A binder for this site on a DeoR family transcriptional regulator has to satisfy mixed chemistry. Exposed hydrophobic side chains lie among glutamates, arginines and lysines on helices and loops, so covering the greasy patches also means accommodating the charges beside them.

Target sequence: MTLYNARDEARPPEPWENNMNERQLKALEYVQRNGSISNGDYRQLCQHVGPETLRLDLSDLVNKGVLLKIGDKRGTRYILK

Starting nanobody sequence: QVQLQESGGGLVQAGGSLRLSCAASRSPSVILSTNWYRQPPGMQRELVATIDLTSNTNYADSVKGRFTISRDRARNTVYLQMNSLKPEDTGVYYCNAVTRSPDRKGAEDYWGQGTQVTVSS

Computed backbone of the complex, before any changes:
């Protein structure tokens, strides 16, 4: 049996690589495609998830240095750092 | 699917500089890290430099202080600035992207075709 995974031996994964959930990956995909994401955009992506969970998802990505929060309360958007 | 295209390799004299580029295609996959590897003649491929999604960088001891990895998110491109080049830096340099997508578990690796760097004494 032959297994291939060049990444496993080259560098250790960062903690955030193992701790992002599928919702957060969808948010990052959206930002990568569209340039930014708002809380409203994120609610559309994850329609069956409570708004507090979604807010915490984005806050977590900001705290980990993945996203930057820009704008003020009325025009808040998130971009890749 | 991420497609990677390296450029910027060539022949340079010792002490010189080159800048390699790794342009990534647009993709729904999230790039968690972009990495430069090199394969010297007759040797195993080795990691040279990394830049991850949080902009943390890491370097092989043999290149610290001489090589710098950086990223232009607008161009979806990662660079390797190589200064004070030595003959032992000769090899094929490969760009590697580690990705995740929402639809798949685990990370996937994508590789460019490589670009030759030759440093003459």

Residues are numbered sequentially along each chain, without an antibody numbering scheme. All structures, and all judgments that binding rose, fell or held steady, came from computation rather than experiment.

At the start, the nanobody's CDR1 lay against the target's helical L25, L28, E29 and Q32 and reached its loop residues R11, W16 and E17. CDR2 met the target's R11, E14, W16, G65 and V66, while CDR3 touched R7, E17 and the helix around L25. Each step was compared with the reference, the best design up to then. Replacement positions always refer to the binder.

## Step 1: position 32

Replacing L with E at position 32 in CDR1 was predicted to impair binding. The leucine had rested against the target's W16 and E17, and the variant could not be placed reliably. Glutamate probably offered the tryptophan a poorer surface while bringing like charge toward E17.

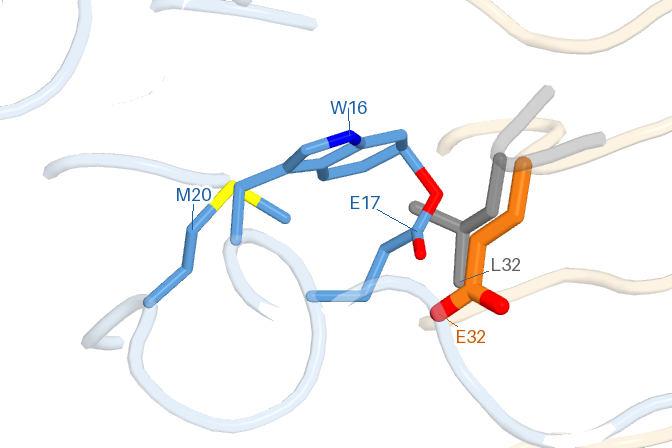
L to E at position 32 near the target's W16, E17 and M20, with the old side chain gray, the new one orange and target residues blue. Here and below, any dashes link polar atoms that lie close in one sampled model; a bond that most other predictions lack is treated as absent in the text.

## Step 2: positions 52, 53 and 101

D to E at position 52 and L to Y at position 53 in CDR2, with S to K at position 101 in CDR3, ranked far worse. Binder D52 had sat by the target's E14 and W16, L53 against W16 and V66, and S101 at the edge of L25. All three side chains grew, so crowding was possible, but no dependable model emerged to test this.

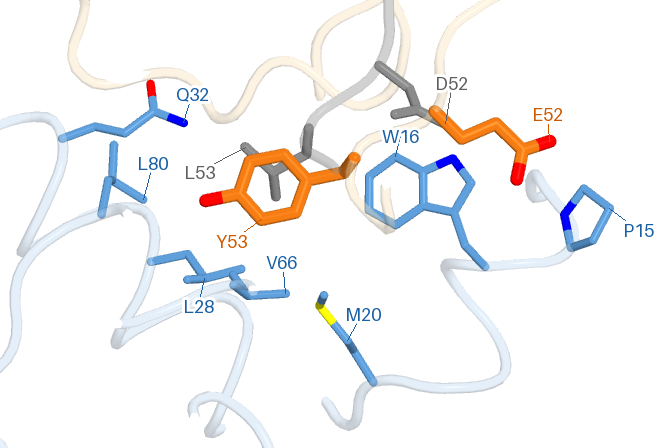
L to Y at position 53 and D to E at position 52 near the target's W16, V66 and L80.

## Step 3: positions 53, 54 and 100

The calculation disfavored L to I at position 53, T to I at position 54 and R to Y at position 100 together. Binder L53 and T54 had covered the target's W16 and V66, while R100 in CDR3 had hydrogen-bonded to the backbone of E17. The variant's placement was uncertain, leaving the cause unresolved.

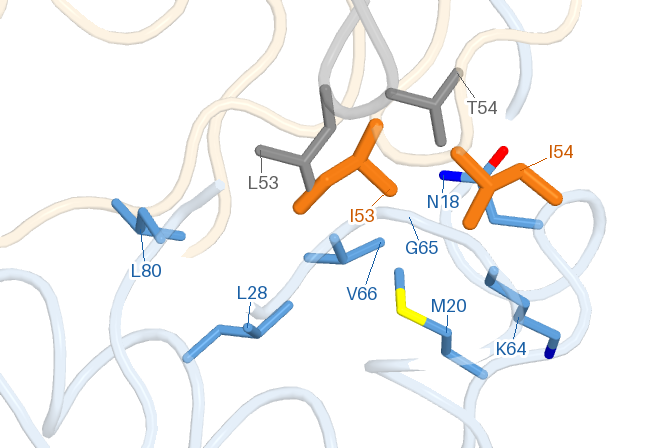
L to I at position 53 and T to I at position 54 near the target's G65, V66 and L80.

## Step 4: positions 26 and 54

R to H at position 26 in CDR1, with T to I at position 54, was predicted to improve binding and became the reference. Isoleucine gave up threonine's hydrogen bond to the target's W16 but still covered W16 and V66, a plausible home for a nonpolar side chain. Histidine grazed the target's R33, whereas arginine had lacked a steady partner. Binder L53 lost contact with V66. Neither replacement could be credited alone.

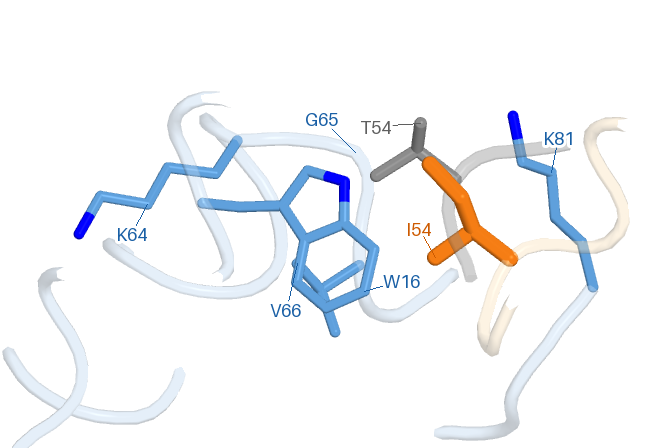
T to I at position 54 near the target's W16, G65 and V66.

## Step 5: position 26

H to N at position 26 ranked worse. The light touch on the target's R33 disappeared, although binder L47 and N58 gained contact with the target's L3. So faint a lost contact hardly explained the result.

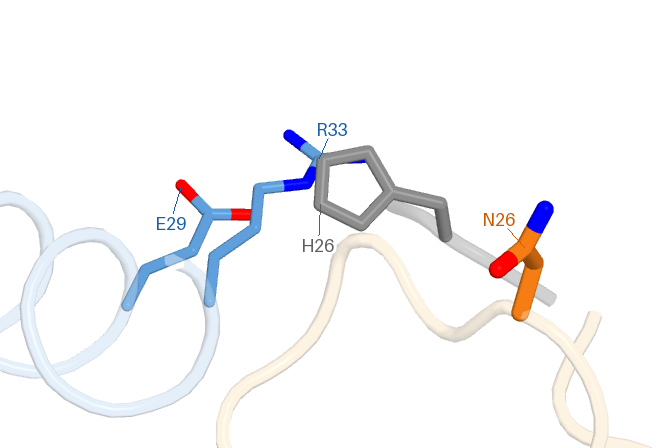
H to N at position 26 near the target's E29 and R33.

## Step 6: positions 26 and 31

A weaker binder was expected from H to W at position 26 with I to S at position 31, both in CDR1. Tryptophan lay more fully against the target's R33, and serine retained isoleucine's backbone hydrogen bond to the target's Q32. These contacts did not account for the decline.

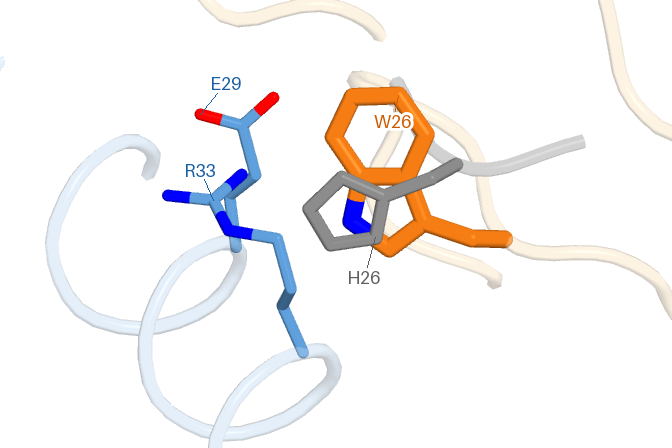
H to W at position 26 near the target's E29 and R33.

## Step 7: positions 53 and 54

L to R at position 53 with I to L at position 54 was predicted to be very harmful. The original pair had covered the target's W16, V66 and L80. Putting a charge into that hydrophobic patch may have been costly, but the variant had no trustworthy pose, and the change of branching at position 54 could also have mattered.

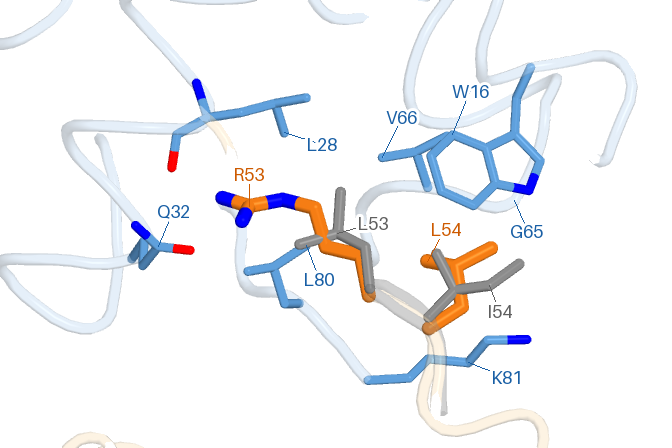
L to R at position 53 and I to L at position 54, laid onto the earlier design's pose, near the target's W16, V66 and L80.

## Step 8: position 52

D to S at position 52 was favored by the calculation and was carried forward. Aspartate had touched the target's W16 but sat close to the like charges of E14 and E17. Serine instead hydrogen-bonded to E14, as binder N56 now did too, and binder S33 settled against the target's R11. Exchanging repulsion for a neutral hydrogen-bond donor was the likely benefit.

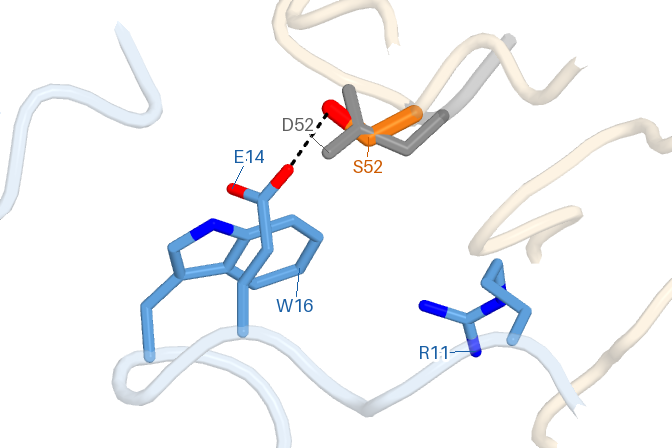
D to S at position 52 near the target's R11, E14 and W16.

## Step 9: positions 26 and 100

H to R at position 26 with R to K at position 100 was predicted to impair binding. Neither residue at position 26 had a steady target contact. Lysine stayed against the target's L25 but lacked arginine's hydrogen bond to the E17 backbone, and binder S55 lost its bond to the backbone of the target's K81. Those losses may have contributed, though the replacements were not separated.

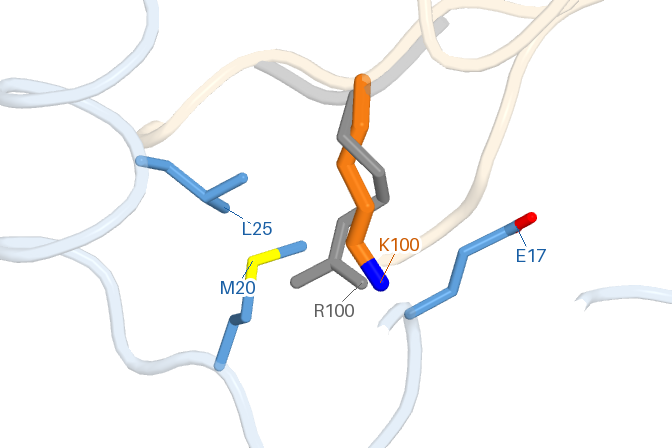
R to K at position 100 near the target's E17, M20 and L25.

## Step 10: positions 29, 103 and 107

S to G at position 29 in CDR1, with D to S at position 103 and A to G at position 107 in CDR3, ranked better and became the reference. The backbone hydrogen bond from position 29 switched from the target's Q32 to its E29. Aspartate had brushed the target's acidic E22, whereas neither new CDR3 residue had a steady contact. Binder L47 and V98 closed onto the target's R11, and S52 onto E14. Glycine's flexibility and the removed charge were both plausible contributors.

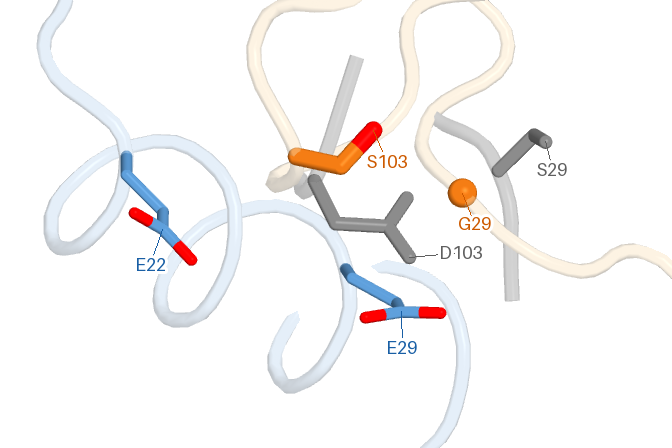
S to G at position 29 and D to S at position 103 near the target's E22 and E29.

## Step 11: positions 52, 53 and 103

A much weaker binder was expected from S to D at position 52, L to I at position 53 and S to D at position 103. Binder D52 faced the target's E14 and E17 without serine's hydrogen bond, and D103 approached E22, suggesting repulsion in both places. Isoleucine kept the target's W16 and L80 but lost Q32. Elsewhere, binder L32 left W16, and N35 and L47 left R11.

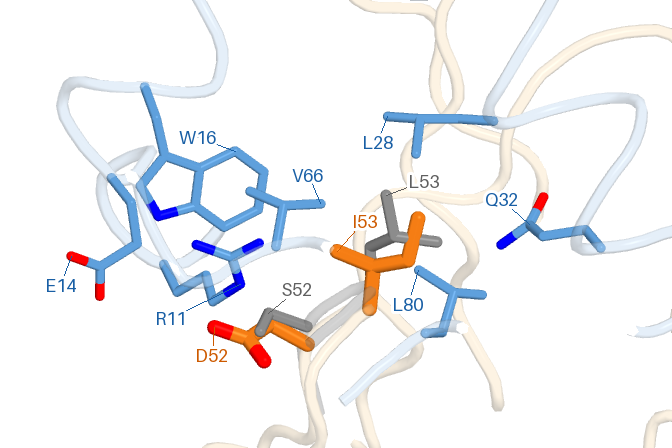
L to I at position 53 and S to D at position 52 near the target's E14, W16 and L80.

## Step 12: positions 29 and 103

G to F at position 29 with S to T at position 103 was strongly disfavored by the calculation. The binder shifted, and position 29 bonded through its backbone to the target's Q32 instead of E29. Threonine, like serine, had no steady partner. Binder R100 gained a salt bridge to the target's E22, apparently too little to offset lost packing on E17 and R11.

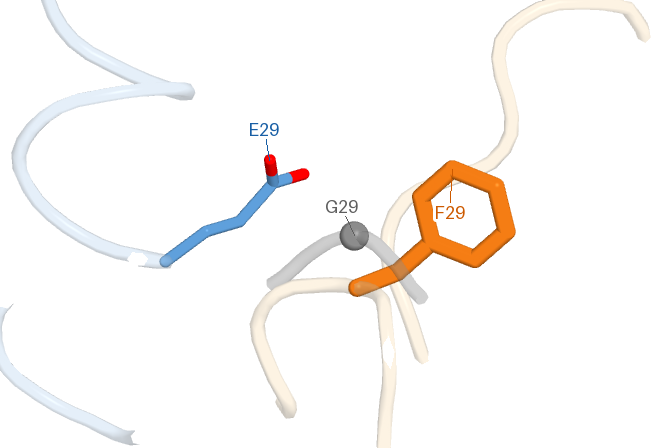
G to F at position 29 near the target's E29.

## Step 13: position 29

On its own, G to L at position 29 ranked far worse. Again the pose moved and the backbone bond switched to the target's Q32. Despite new packing on the target's W16, V66 and K81, binder I31 and S33 lost their hydrogen bonds to Q32 and R11. This suggested that glycine allowed a loop placement that bulky residues could not maintain.

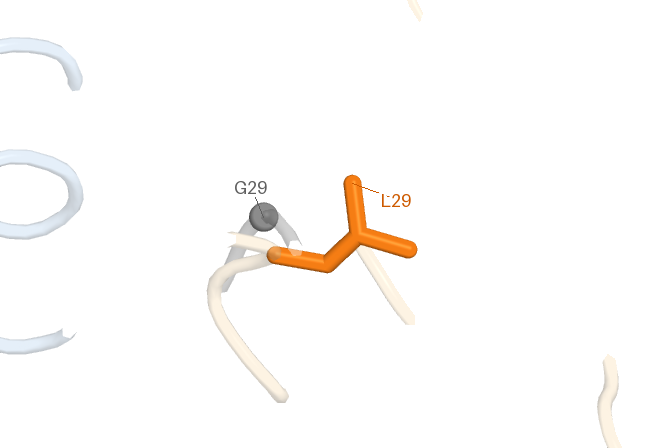
G to L at position 29, with the old binder laid onto the new pose and no target residue close enough to draw.

## Step 14: positions 35, 52 and 53

N to W at position 35 in CDR1, S to K at position 52 and L to Y at position 53 were together predicted to impair binding severely. Tryptophan kept contact with the target's R11, but lysine lost serine's bond to E14 and only skimmed E17 and N18. Tyrosine moved from the target's W16, Q32 and L80 to M20, L28 and V66. The added bulk probably displaced the binder, whose G29 and I31 lost their backbone bonds to the helix.

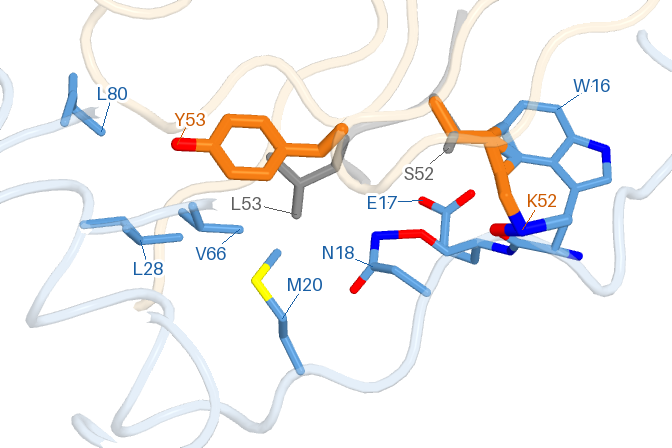
L to Y at position 53 and S to K at position 52, with the old binder laid onto the new pose, near the target's W16, E17 and M20.

## Step 15: positions 29, 52 and 103

G to S at position 29, S to D at position 52 and S to D at position 103 ranked far worse. Binder S29 bonded through its backbone to the target's Q32, D52 again faced the like charge of E14, and D103 grazed K26. The pose shifted and packing on the target's R11 and E17 diminished, consistent with undoing the gains of steps 8 and 10.

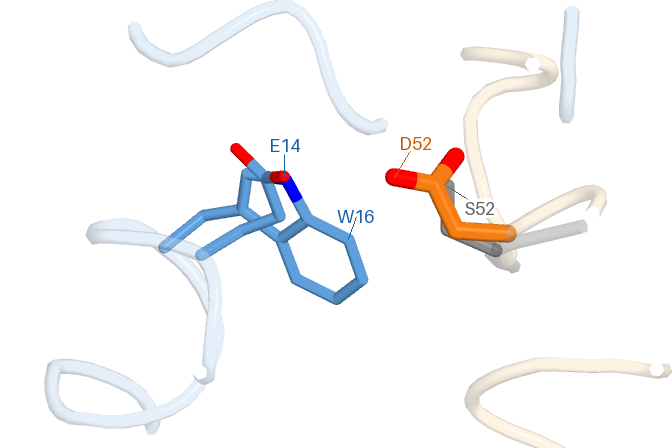
S to D at position 52 near the target's E14 and W16.

## Step 16: positions 100 and 105

R to K at position 100 with K to R at position 105, both in CDR3, was predicted to be harmless, but did not displace the reference. This time lysine preserved both the bond to the target's E17 backbone and the packing on L25, while position 105 remained without a steady partner. Lysine therefore seemed acceptable in this setting, cautioning against blaming it alone for step 9.

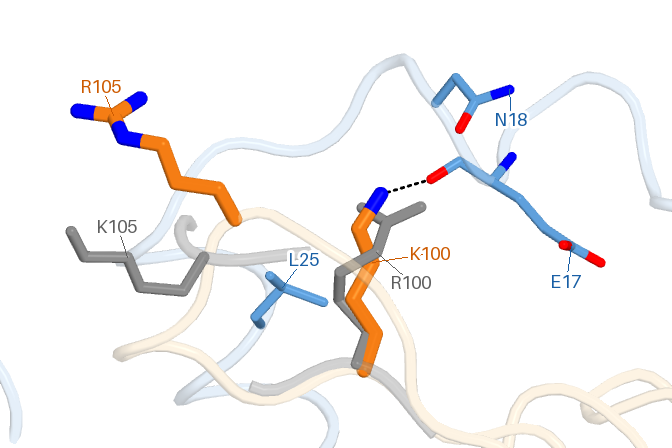
R to K at position 100 and K to R at position 105 near the target's E17, N18 and L25.

## Step 17: position 32

L to Y at position 32 ranked about the same, and leucine was retained. Tyrosine covered the target's W16 and E17 and also reached L25. However, the pose shifted, costing binder S52 its packing on E14 and R100 its bond to the E17 backbone. Gains and losses may have cancelled.

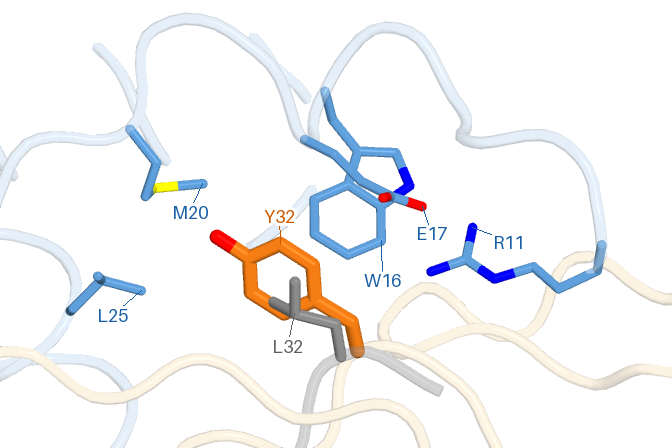
L to Y at position 32 near the target's W16, E17 and L25.

## Step 18: position 32

The calculation disfavored L to K at position 32. Lysine formed a salt bridge with the target's E17 but abandoned W16, and in the shifted pose binder S33 and L47 lost their hold on R11. With both charges disfavored and tyrosine tolerated, covering W16 appeared more valuable here than pairing with E17.

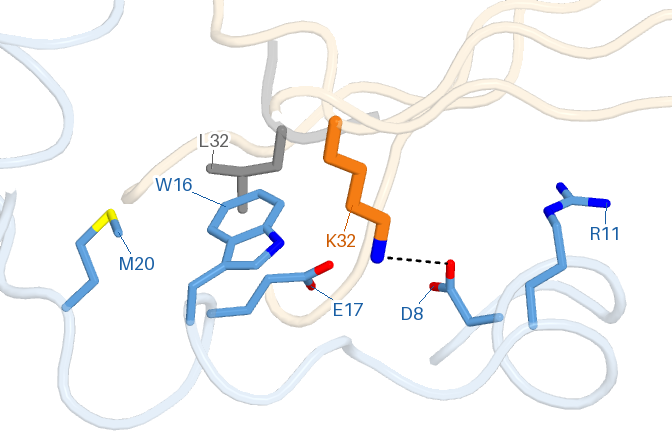
L to K at position 32 near the target's R11, W16 and E17.

## Step 19: position 101

S to Y at position 101 left predicted binding essentially unchanged, so the reference stood. Both side chains only grazed the target's L25, suggesting that the larger ring found little to engage.

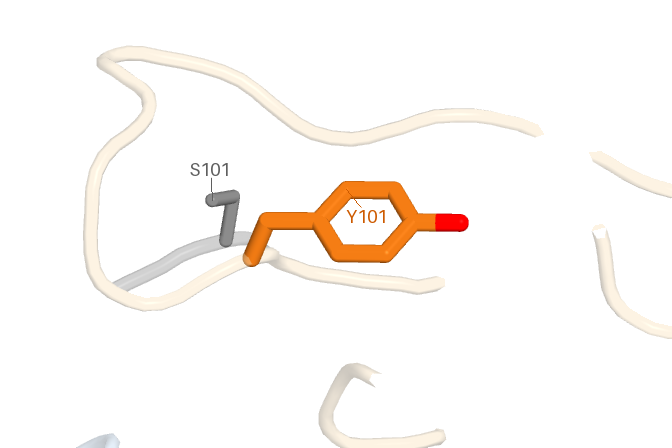
S to Y at position 101, with no target residue close enough to draw.

## The resulting design

The best design came from step 10 and ranked far better than the start, with a confidently predicted interface. It carried H26, G29, S52, I54, S103 and G107 as its replacements.

Final sequence: QVQLQESGGGLVQAGGSLRLSCAASHSPGVILSTNWYRQPPGMQRELVATISLISNTNYADSVKGRFTISRDRARNTVYLQMNSLKPEDTGVYYCNAVTRSPSRKGGEDYWGQGTQVTVSS

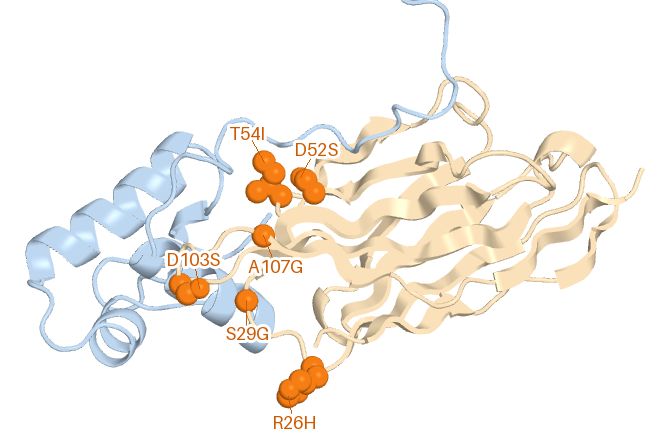
The whole final complex, with the target pale blue, the binder pale orange and side chains that differ from the start as orange spheres.

The predictions favor hydrophobic cover for the target's W16, V66 and L80, supplied by binder L32, L53 and I54. Position 32 also tolerates tyrosine. Every variant that replaced L53 ranked worse, though always alongside other replacements. Beside the target's E14, the calculation prefers a small, neutral donor at position 52, supported by N56.

Along the target's helix, the favored arrangement has glycine at binder position 29, V30 against L25, L28 and E29, and backbone bonds from G29 and I31. Binder S33, N35, L47, T50 and V98 surround the target's R11, while S55 and R73 bond to its K81 backbone. A long basic residue at position 100 reaches the target's E17 backbone and L25. Histidine is preferred at position 26, for reasons the contacts leave unclear.

The predictions argue against charge at position 32, bulk at position 29 and acid at position 52, and more tentatively against acid at position 103. They also give little reward to a new salt bridge when the existing contacts with the target's R11 are lost along the way.